This walk-through follows a small three-helix binder, 74 residues long, designed against keratin-associated protein 10-6-like isoform X1 from the moth *Hyposmocoma kahamanoa*. Everything below, structures and outcomes alike, was computed by a structure prediction model; nothing has been tested at the bench.

Target sequence: MQMNIDINTLWVFYIYVLTSLAQEDAHCTSMCSGADCKSQCKGRMASASSTGFHSQALATGDLSTVECQGPFCNAECTGELNVCMSKCVGRICTSQCKASACVSSSEGQSASSHCFGPKCHSNCTGEGCVATCVGANCIAECFRNACKAICTGHICHSECKGRRCLKENNPDN

Starting design: DLEEAKRIARRAVRVNINLDILYVAEHTDDIEKRRRLYWASLRVYNEAMELVEKGDFEGAARKLRDLREYIKSQ

In the predicted starting pose, helices 1 and 2 of the binder did most of the work. Along helix 1, the side chain of N18 hydrogen-bonded to T65 and to the backbone of L63 on the target, while V15 packed on the target's M45, I17 on M85, and L22 on N82 and V83. At the turn after helix 1, D29 formed a salt bridge with the target's K119. On helix 2, I31 packed on N137, I139 and H157, R35 formed a salt bridge with E141, and W39 lay among H121, N123, E141 and F143. L42 packed on V103. The site was therefore mixed: greasy patches on the target, interrupted by charged and polar side chains.

## L22G, I31V, R34K, R35Y

This variant changed one residue on helix 1, L22G, and three on helix 2: I31V, R34K and R35Y. Predicted binding verdict for the four together: worsened, by a wide margin. In the best design so far, still the starting one, L22 packed on the target's N82 and V83, I31 on N137, I139 and H157, and R34 on K119, with a hydrogen bond to the backbone of N137. R35 paired with E141. The model did not settle on a reliable pose for the variant, so its new contacts cannot be read. One likely factor is that tyrosine has no charge with which to replace the R35–E141 salt bridge, but the four mutations cannot be separated.

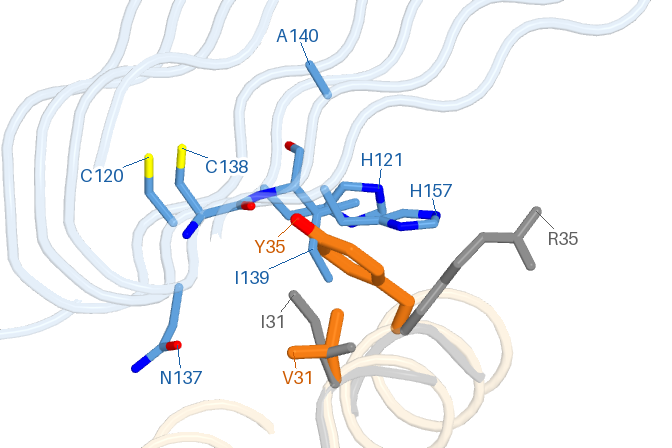
Close-up of R35Y and I31V, laid onto the earlier design's pose, near target residues N137, I139 and H157; the old side chains are gray, the new ones orange and the target's residues blue. These views use one predicted model apiece and draw its polar contacts as dashes; a bond that most other predictions lack is treated as absent in the text.

## R7T, I8Y, I17F, L42R

Three of these mutations, R7T, I8Y and I17F, sat on helix 1, and L42R sat on helix 2. The variant was predicted to gain affinity, and all four mutations were carried forward. Position 7 had no steady contact before or after. Y8 packed on the target's Y16, where I8 had made only slight contact with L21, and F17 still packed on M85. The clearest change was at position 42: the leucine had packed on V103, whereas the arginine hydrogen-bonded to S105 and N123 and formed a salt bridge with E107. A positive side chain beside an acidic one probably helped, although the whole pose also shifted and no single mutation was isolated.

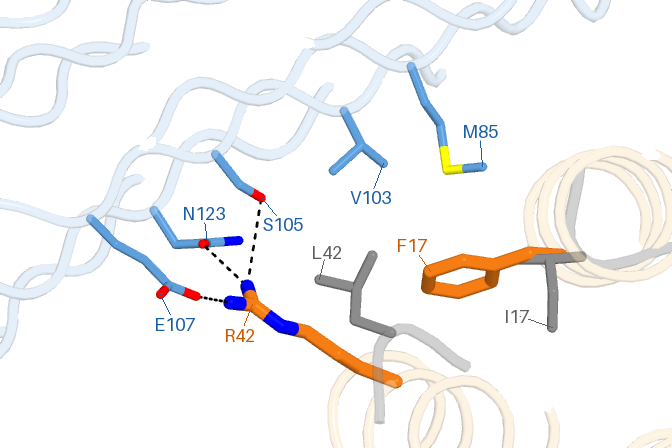
Close-up of L42R and I17F near target residues M85, S105, E107 and N123.

## Y8I, I21K, R42L, R65E

Here Y8I and R42L restored the starting residues at two positions, I21K was new on helix 1, and R65E was new on helix 3. Relative to the best design so far, the four together made the predicted interaction much weaker. L42 had no steady contact, so the hydrogen bonds to S105 and N123 and the salt bridge with E107 were gone. K21 did make new contacts, packing on V83 and V103 and hydrogen-bonding to the backbones of A101 and K119, and E65 packed on W11. These gains did not rescue the variant. Losing the charge at position 42 is a plausible contributor, and the best design stayed as it was.

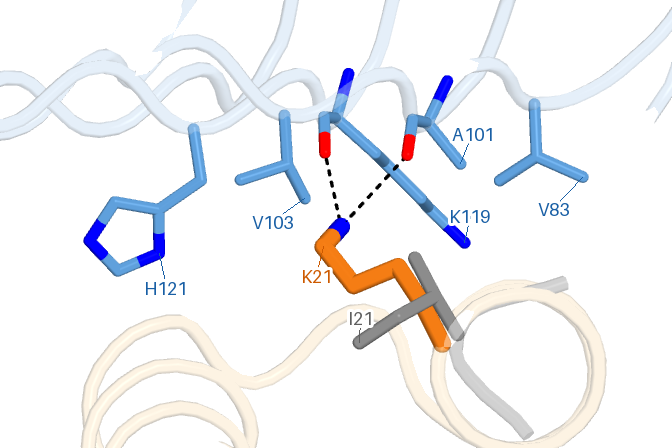
Close-up of I21K near target residues V83, A101, V103 and K119.

## F17R, L19V, R35L, W39L

This variant combined F17R and L19V on helix 1 with R35L and W39L on helix 2. Its affinity for the target was predicted to decrease sharply, and none of the mutations was kept. R17 still packed on M85, and position 19 made only slight contact with L63 either way. The larger changes were on helix 2. L35 packed on I139 and E141 but lost the salt bridge with E141. W39 had packed on N123, E141 and F143 and hydrogen-bonded to E141; L39 had no steady contact. Leucine is smaller than tryptophan and cannot hydrogen-bond through its side chain, which probably accounts for part of the loss.

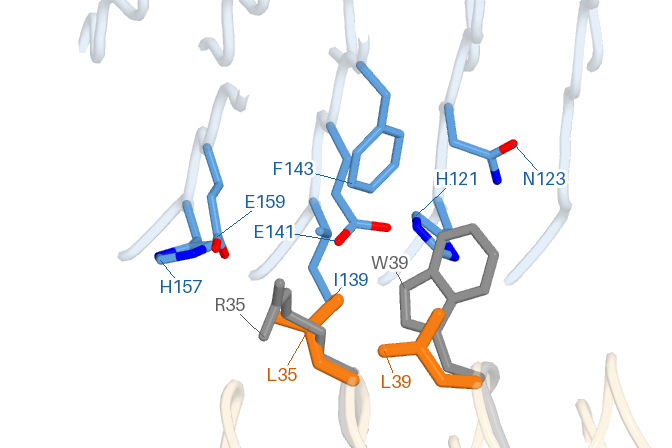
Close-up of R35L and W39L near target residues N123, I139, E141 and F143.

## R14N, R68A

One mutation fell on helix 1, R14N, and one on helix 3, R68A. Predicted binding verdict for the pair: improved. Both were carried forward. The local contacts do not explain this. R14 had packed on T65 and formed a salt bridge with E67; N14 kept the packing and lost the salt bridge. Position 68 had no steady contact in either design. Elsewhere, though, N18 gained a hydrogen bond to T65, the backbone of D29 gained one to N137, and the side chain of R34 gained one to N137. Those may be where the benefit lies, but how the mutations brought them about is not clear.

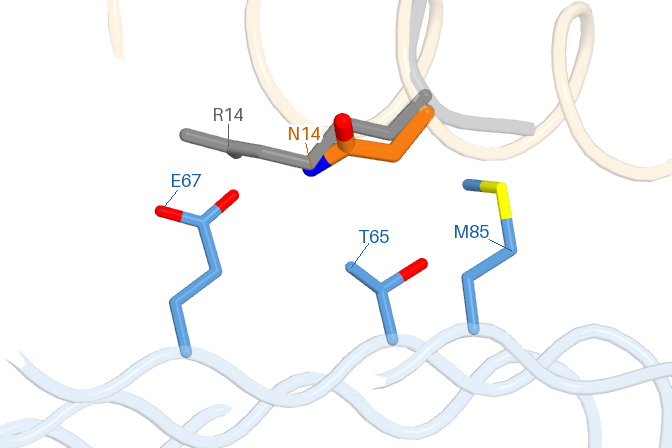
Close-up of R14N near target residues T65, E67 and M85.

## F17M, R34D

F17M changed helix 1 and R34D changed helix 2. The variant was predicted to lose a great deal of affinity, so the best design was unchanged. M17 packed on M85 just as F17 had. R34, by contrast, had packed on K119 and I139 and hydrogen-bonded to N137 and to the backbones of K119 and N137; D34 kept only the packing on I139. The backbone of D29 also lost its hydrogen bond to N137. Aspartate is shorter than arginine, and probably could not reach the same partners. The contacts point more toward R34D than F17M, though the two were never tested apart.

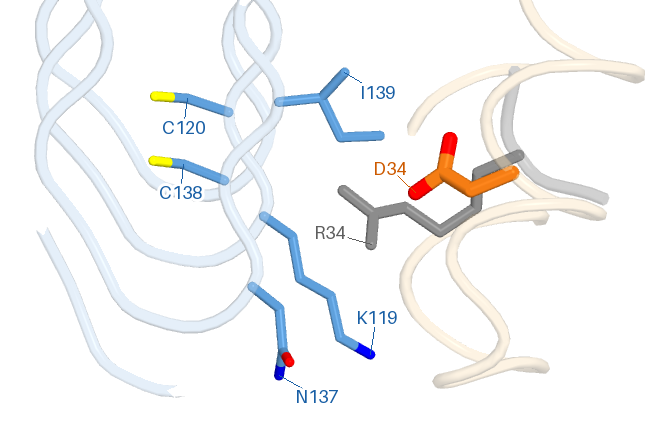
Close-up of R34D near target residues K119, N137 and I139.

## R11T, R34V, R42D, E58Q

This variant placed R11T on helix 1, R34V and R42D on helix 2, and E58Q on helix 3. Relative to the best design so far, it made the predicted interaction far weaker, and nothing was carried forward. R11 had packed on H27 and hydrogen-bonded to T29 and to the backbone of M45. R42 held its salt bridge with E107, and E58 packed on W11. No reliable pose emerged for the variant, so what replaced these contacts is unknown. One likely problem is R42D, which puts a negative charge where the binder had faced the negative E107 with a positive one.

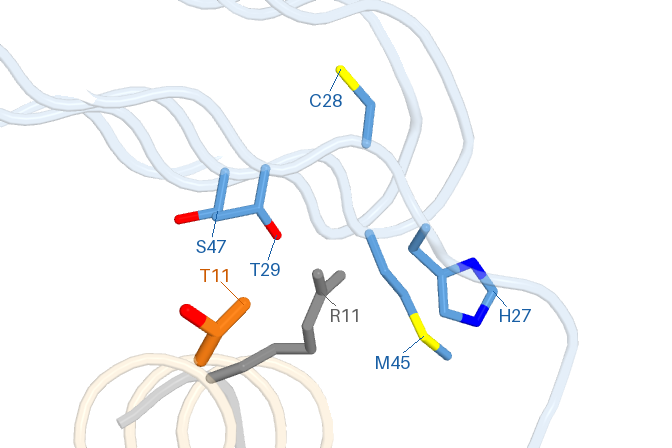
Close-up of R11T, laid onto the earlier design's pose, near target residues H27, T29 and M45.

## F17N, R35Y, R62H, R65T

F17N lay on helix 1, R35Y on helix 2, and R62H and R65T on helix 3. The variant's affinity for the target was predicted to decrease by a large amount, leaving the best design in place. Y35 packed on I139, E141 and E159, so it touched one more residue than R35 had, but the salt bridge with E141 disappeared. N17 made only slight contact with M85, perhaps because a small polar side chain suits that greasy neighbor less well than phenylalanine. Position 62 had no steady contact in either design, and position 65 lost its slight contact with W11 and Y14.

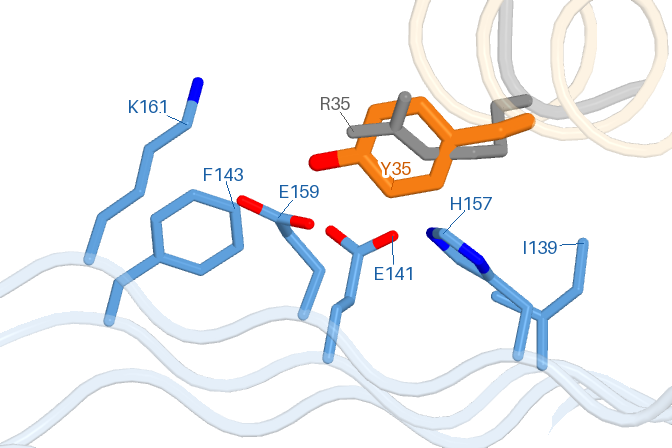
Close-up of R35Y near target residues I139, E141 and E159.

## Y8K, L22F, Y38F, E58D

Two mutations were on helix 1, Y8K and L22F, with Y38F on helix 2 and E58D on helix 3. Predicted binding verdict: much worsened, with no change to the best design. Position 8 had no steady contact before or after, and F22 packed on N82 and V83 just as L22 had. Y38 had hydrogen-bonded to S105 and N123; F38 still packed on V103, H121 and N123 but lacks the hydroxyl group needed for those bonds, a probable part of the cost. D58 lost the packing on W11, and N18 lost its hydrogen bond to T65 as the pose shifted.

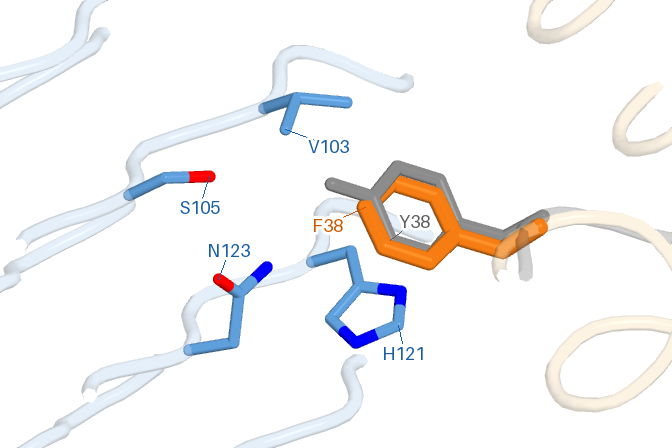
Close-up of Y38F near target residues V103, S105, H121 and N123.

## R35H, E58Q

R35H changed helix 2 and E58Q changed helix 3. The variant was predicted to lose much of its affinity, so neither mutation was kept. H35 still packed on I139 and hydrogen-bonded to E141, but the salt bridge was gone. Q58 had no steady contact, whereas E58 had packed on W11. The pose also shifted, and N18 lost both its hydrogen bond to T65 and its packing on M85. Histidine is only weakly basic, so it is probably a poorer partner for E141 than arginine is, even with a hydrogen bond in place.

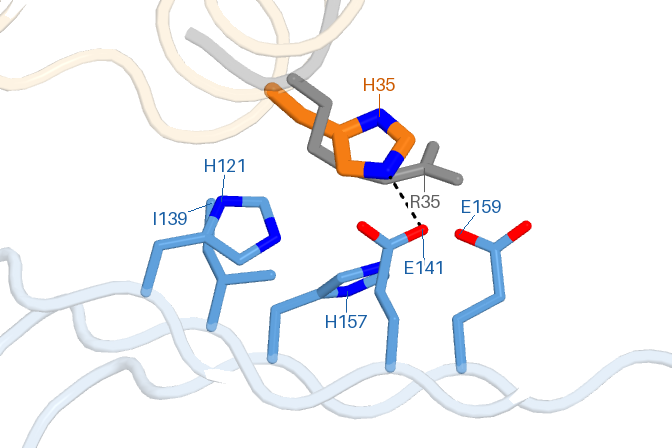
Close-up of R35H near target residues I139, E141 and H157.

## N14Y, R34F, A61W, R65I

The mutations here were N14Y on helix 1, R34F on helix 2, and A61W and R65I on helix 3. Relative to the best design so far, they made the predicted interaction much weaker, and the best design stood. In that design N14 packed on T65, A61 packed on I15, and R34 hydrogen-bonded to N137 and to the backbones of K119 and N137. The variant gave no dependable pose, so its contacts cannot be compared. Phenylalanine cannot hydrogen-bond through its side chain, which probably hurt at position 34, but the bulky changes at 14 and 61 could matter as well.

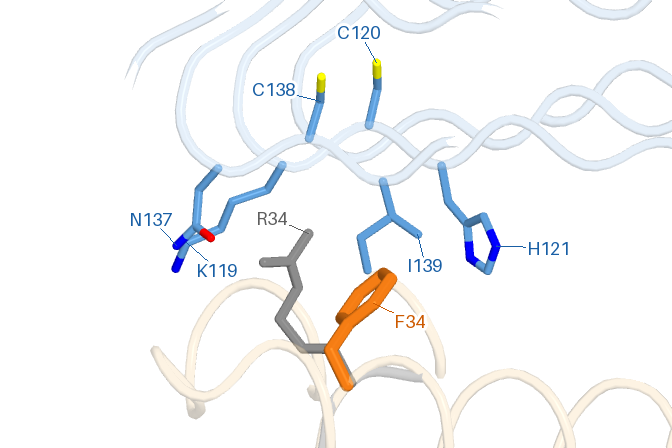
Close-up of R34F, laid onto the earlier design's pose, near target residues K119, N137 and I139.

## Y8K, R35Y

This variant paired Y8K on helix 1 with R35Y on helix 2. Its affinity for the target was predicted to decrease greatly, and neither mutation was carried forward. Y35 packed on I139, E141 and H157 and even gained a hydrogen bond to H157, but it gave up the salt bridge with E141. K8 made only slight contact with Q23. In the shifted pose, R42 lost its hydrogen bond to N123 and came close to K87, which carries the same charge. The lost charge pairing at E141 probably outweighed the new hydrogen bond.

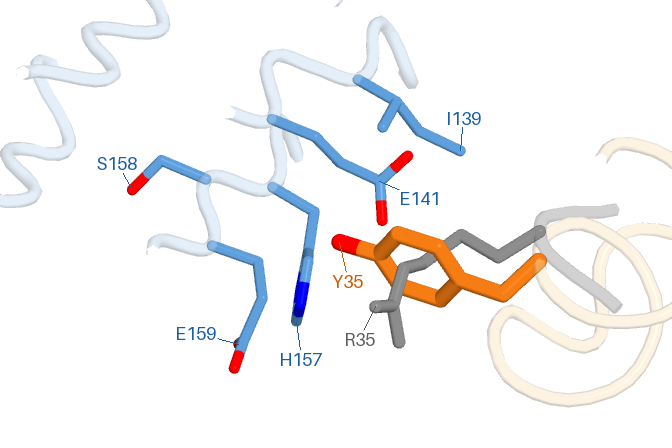
Close-up of R35Y near target residues I139, E141 and H157.

## I21L, D29N, I31T, R35F

I21L was on helix 1, D29N in the loop that follows it, and I31T and R35F on helix 2. Predicted binding verdict: worsened, again by a large margin, with the best design kept. I21 had packed on V103, and I31 on N137, I139 and H157. D29 and R35 had held salt bridges with K119 and E141. The variant had no trustworthy pose. Both D29N and R35F remove a charge that had an opposite partner on the target, a likely source of the loss, though the other two mutations cannot be excluded.

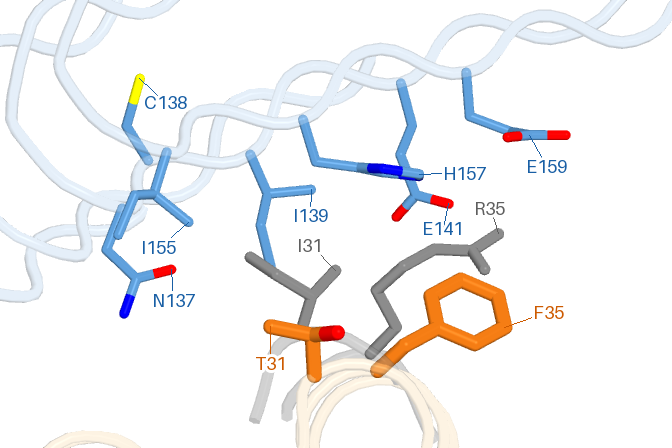
Close-up of I31T and R35F, laid onto the earlier design's pose, near target residues N137, I139, E141 and H157.

## N14P, D29Y

N14P fell on helix 1 and D29Y in the loop after it. The variant was predicted to lose affinity, clearly though not drastically, so the best design did not change. P14 packed on T65 as N14 had. Y29 still packed on K119, but the salt bridge and the backbone hydrogen bond to N137 were both lost, and N18 lost its hydrogen bond to T65. Tyrosine carries no charge to pair with the positive K119, which probably explains some of the drop; the share due to proline is unknown.

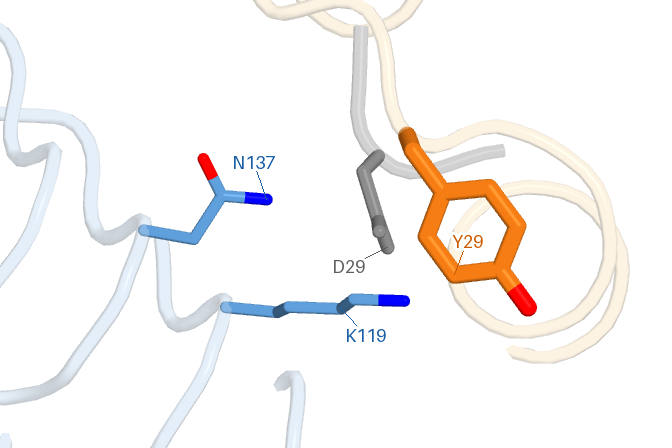
Close-up of D29Y near target residues K119 and N137.

## Y8A, R35Y

Y8A on helix 1 was combined with R35Y on helix 2. Relative to the best design so far, the pair made the predicted interaction much weaker, and neither was retained. A8 touched S20 and L21 only slightly, while Y8 had no steady contact to lose. Y35 packed on I139 and E141, as R35 had, but without the salt bridge. The pose shifted too: N14 gained packing on M85, while N18 lost its contacts with T65 and M85. With so little happening at position 8, the missing charge at position 35 is the likelier cause.

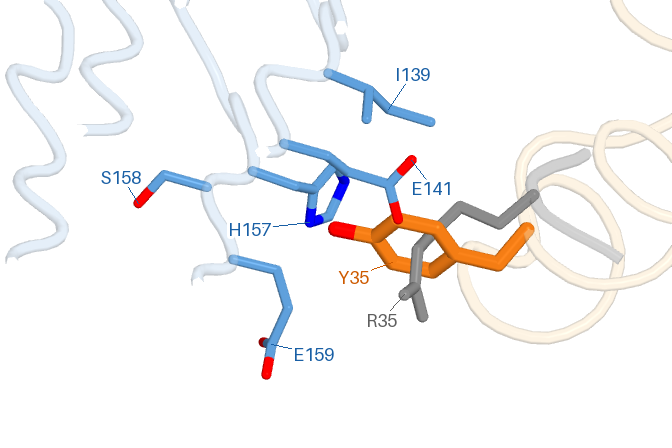
Close-up of R35Y near target residues I139, E141 and H157.

## F17Y, E58L

F17Y was on helix 1 and E58L on helix 3. The variant's affinity for the target was predicted to decrease, by a clear but not large amount, and the best design remained. Y17 packed on M85 just as F17 had. L58 packed on N8 instead of W11, and R34 lost its hydrogen bond to N137. These are modest changes, and they do not settle which mutation was responsible.

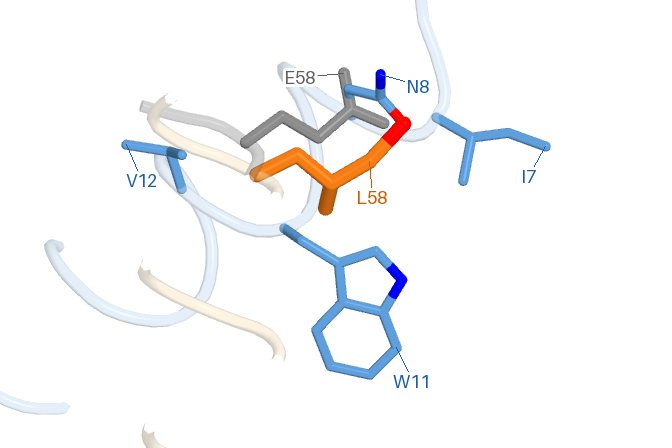
Close-up of E58L near target residues N8 and W11.

## R35H, E58Y

R35H on helix 2 was joined by E58Y on helix 3. Predicted binding verdict: much worsened, so neither mutation was adopted. R35 had packed on I139 and E141 and formed the salt bridge with E141, and E58 had packed on W11. No reliable pose was found for the variant, so the new contacts are unknown. Weaker charge pairing with E141 is again a reasonable inference, but E58Y may have contributed.

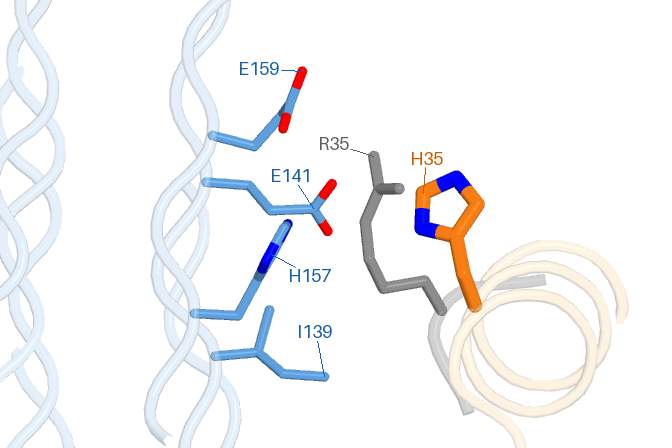
Close-up of R35H, laid onto the earlier design's pose, near target residues I139, E141 and H157.

## The final design

The best design overall was the one that gained R14N and R68A on top of R7T, I8Y, I17F and L42R. Its predicted binding was far better than that of the starting design, with a confidently modelled interface.

Final design: DLEEAKTYARRAVNVNFNLDILYVAEHTDDIEKRRRLYWASRRVYNEAMELVEKGDFEGAARKLRDLAEYIKSQ

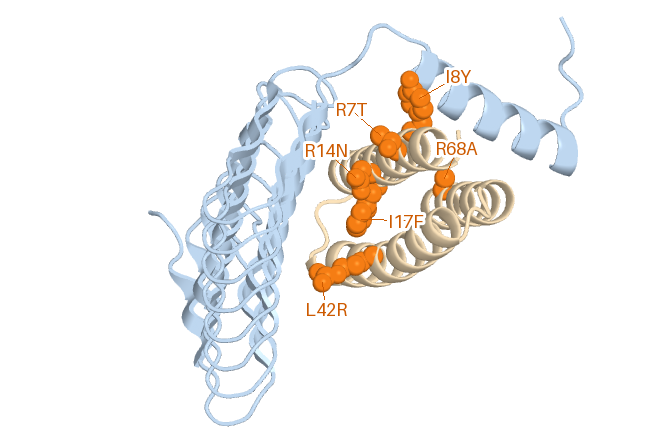
The whole final complex, with the target in pale blue, the binder in pale orange, and the side chains that differ from the start shown as orange spheres.

## What this target wants from a binder

The predictions favor a binder whose second helix carries well-placed positive charge. Position 35 is the most consistent case: tyrosine, leucine, histidine and phenylalanine all appeared there in much weaker variants, and none kept the salt bridge with the target's E141. Extra packing or a hydrogen bond did not make up for it. Position 42 also favors arginine, facing E107, S105 and N123; leucine and aspartate there both came with large losses. At position 34, lysine, aspartate, valine and phenylalanine all featured in much weaker variants, so arginine's reach to K119 and N137 seems worth keeping, and positive charge alone may not be enough.

Around these arginines, the predictions favor keeping W39 and Y38, which combine aromatic packing with hydrogen bonds, and an acidic D29 opposite K119. On helix 1, N18 bonds to L63 and T65, while L22 and a greasy residue at 17 cover N82, V83 and M85. Phenylalanine at 17 was part of an improvement, but methionine and tyrosine packed on M85 too, so its particular advantage is unproven. Asparagine at 14 also came with a gain that its own contacts do not explain.

What to avoid, then, is trading a paired charge for a greasy or merely aromatic side chain, or placing a negative charge near E107. These lessons keep some doubt, because every variant carried at least two mutations and no position was ever tested alone.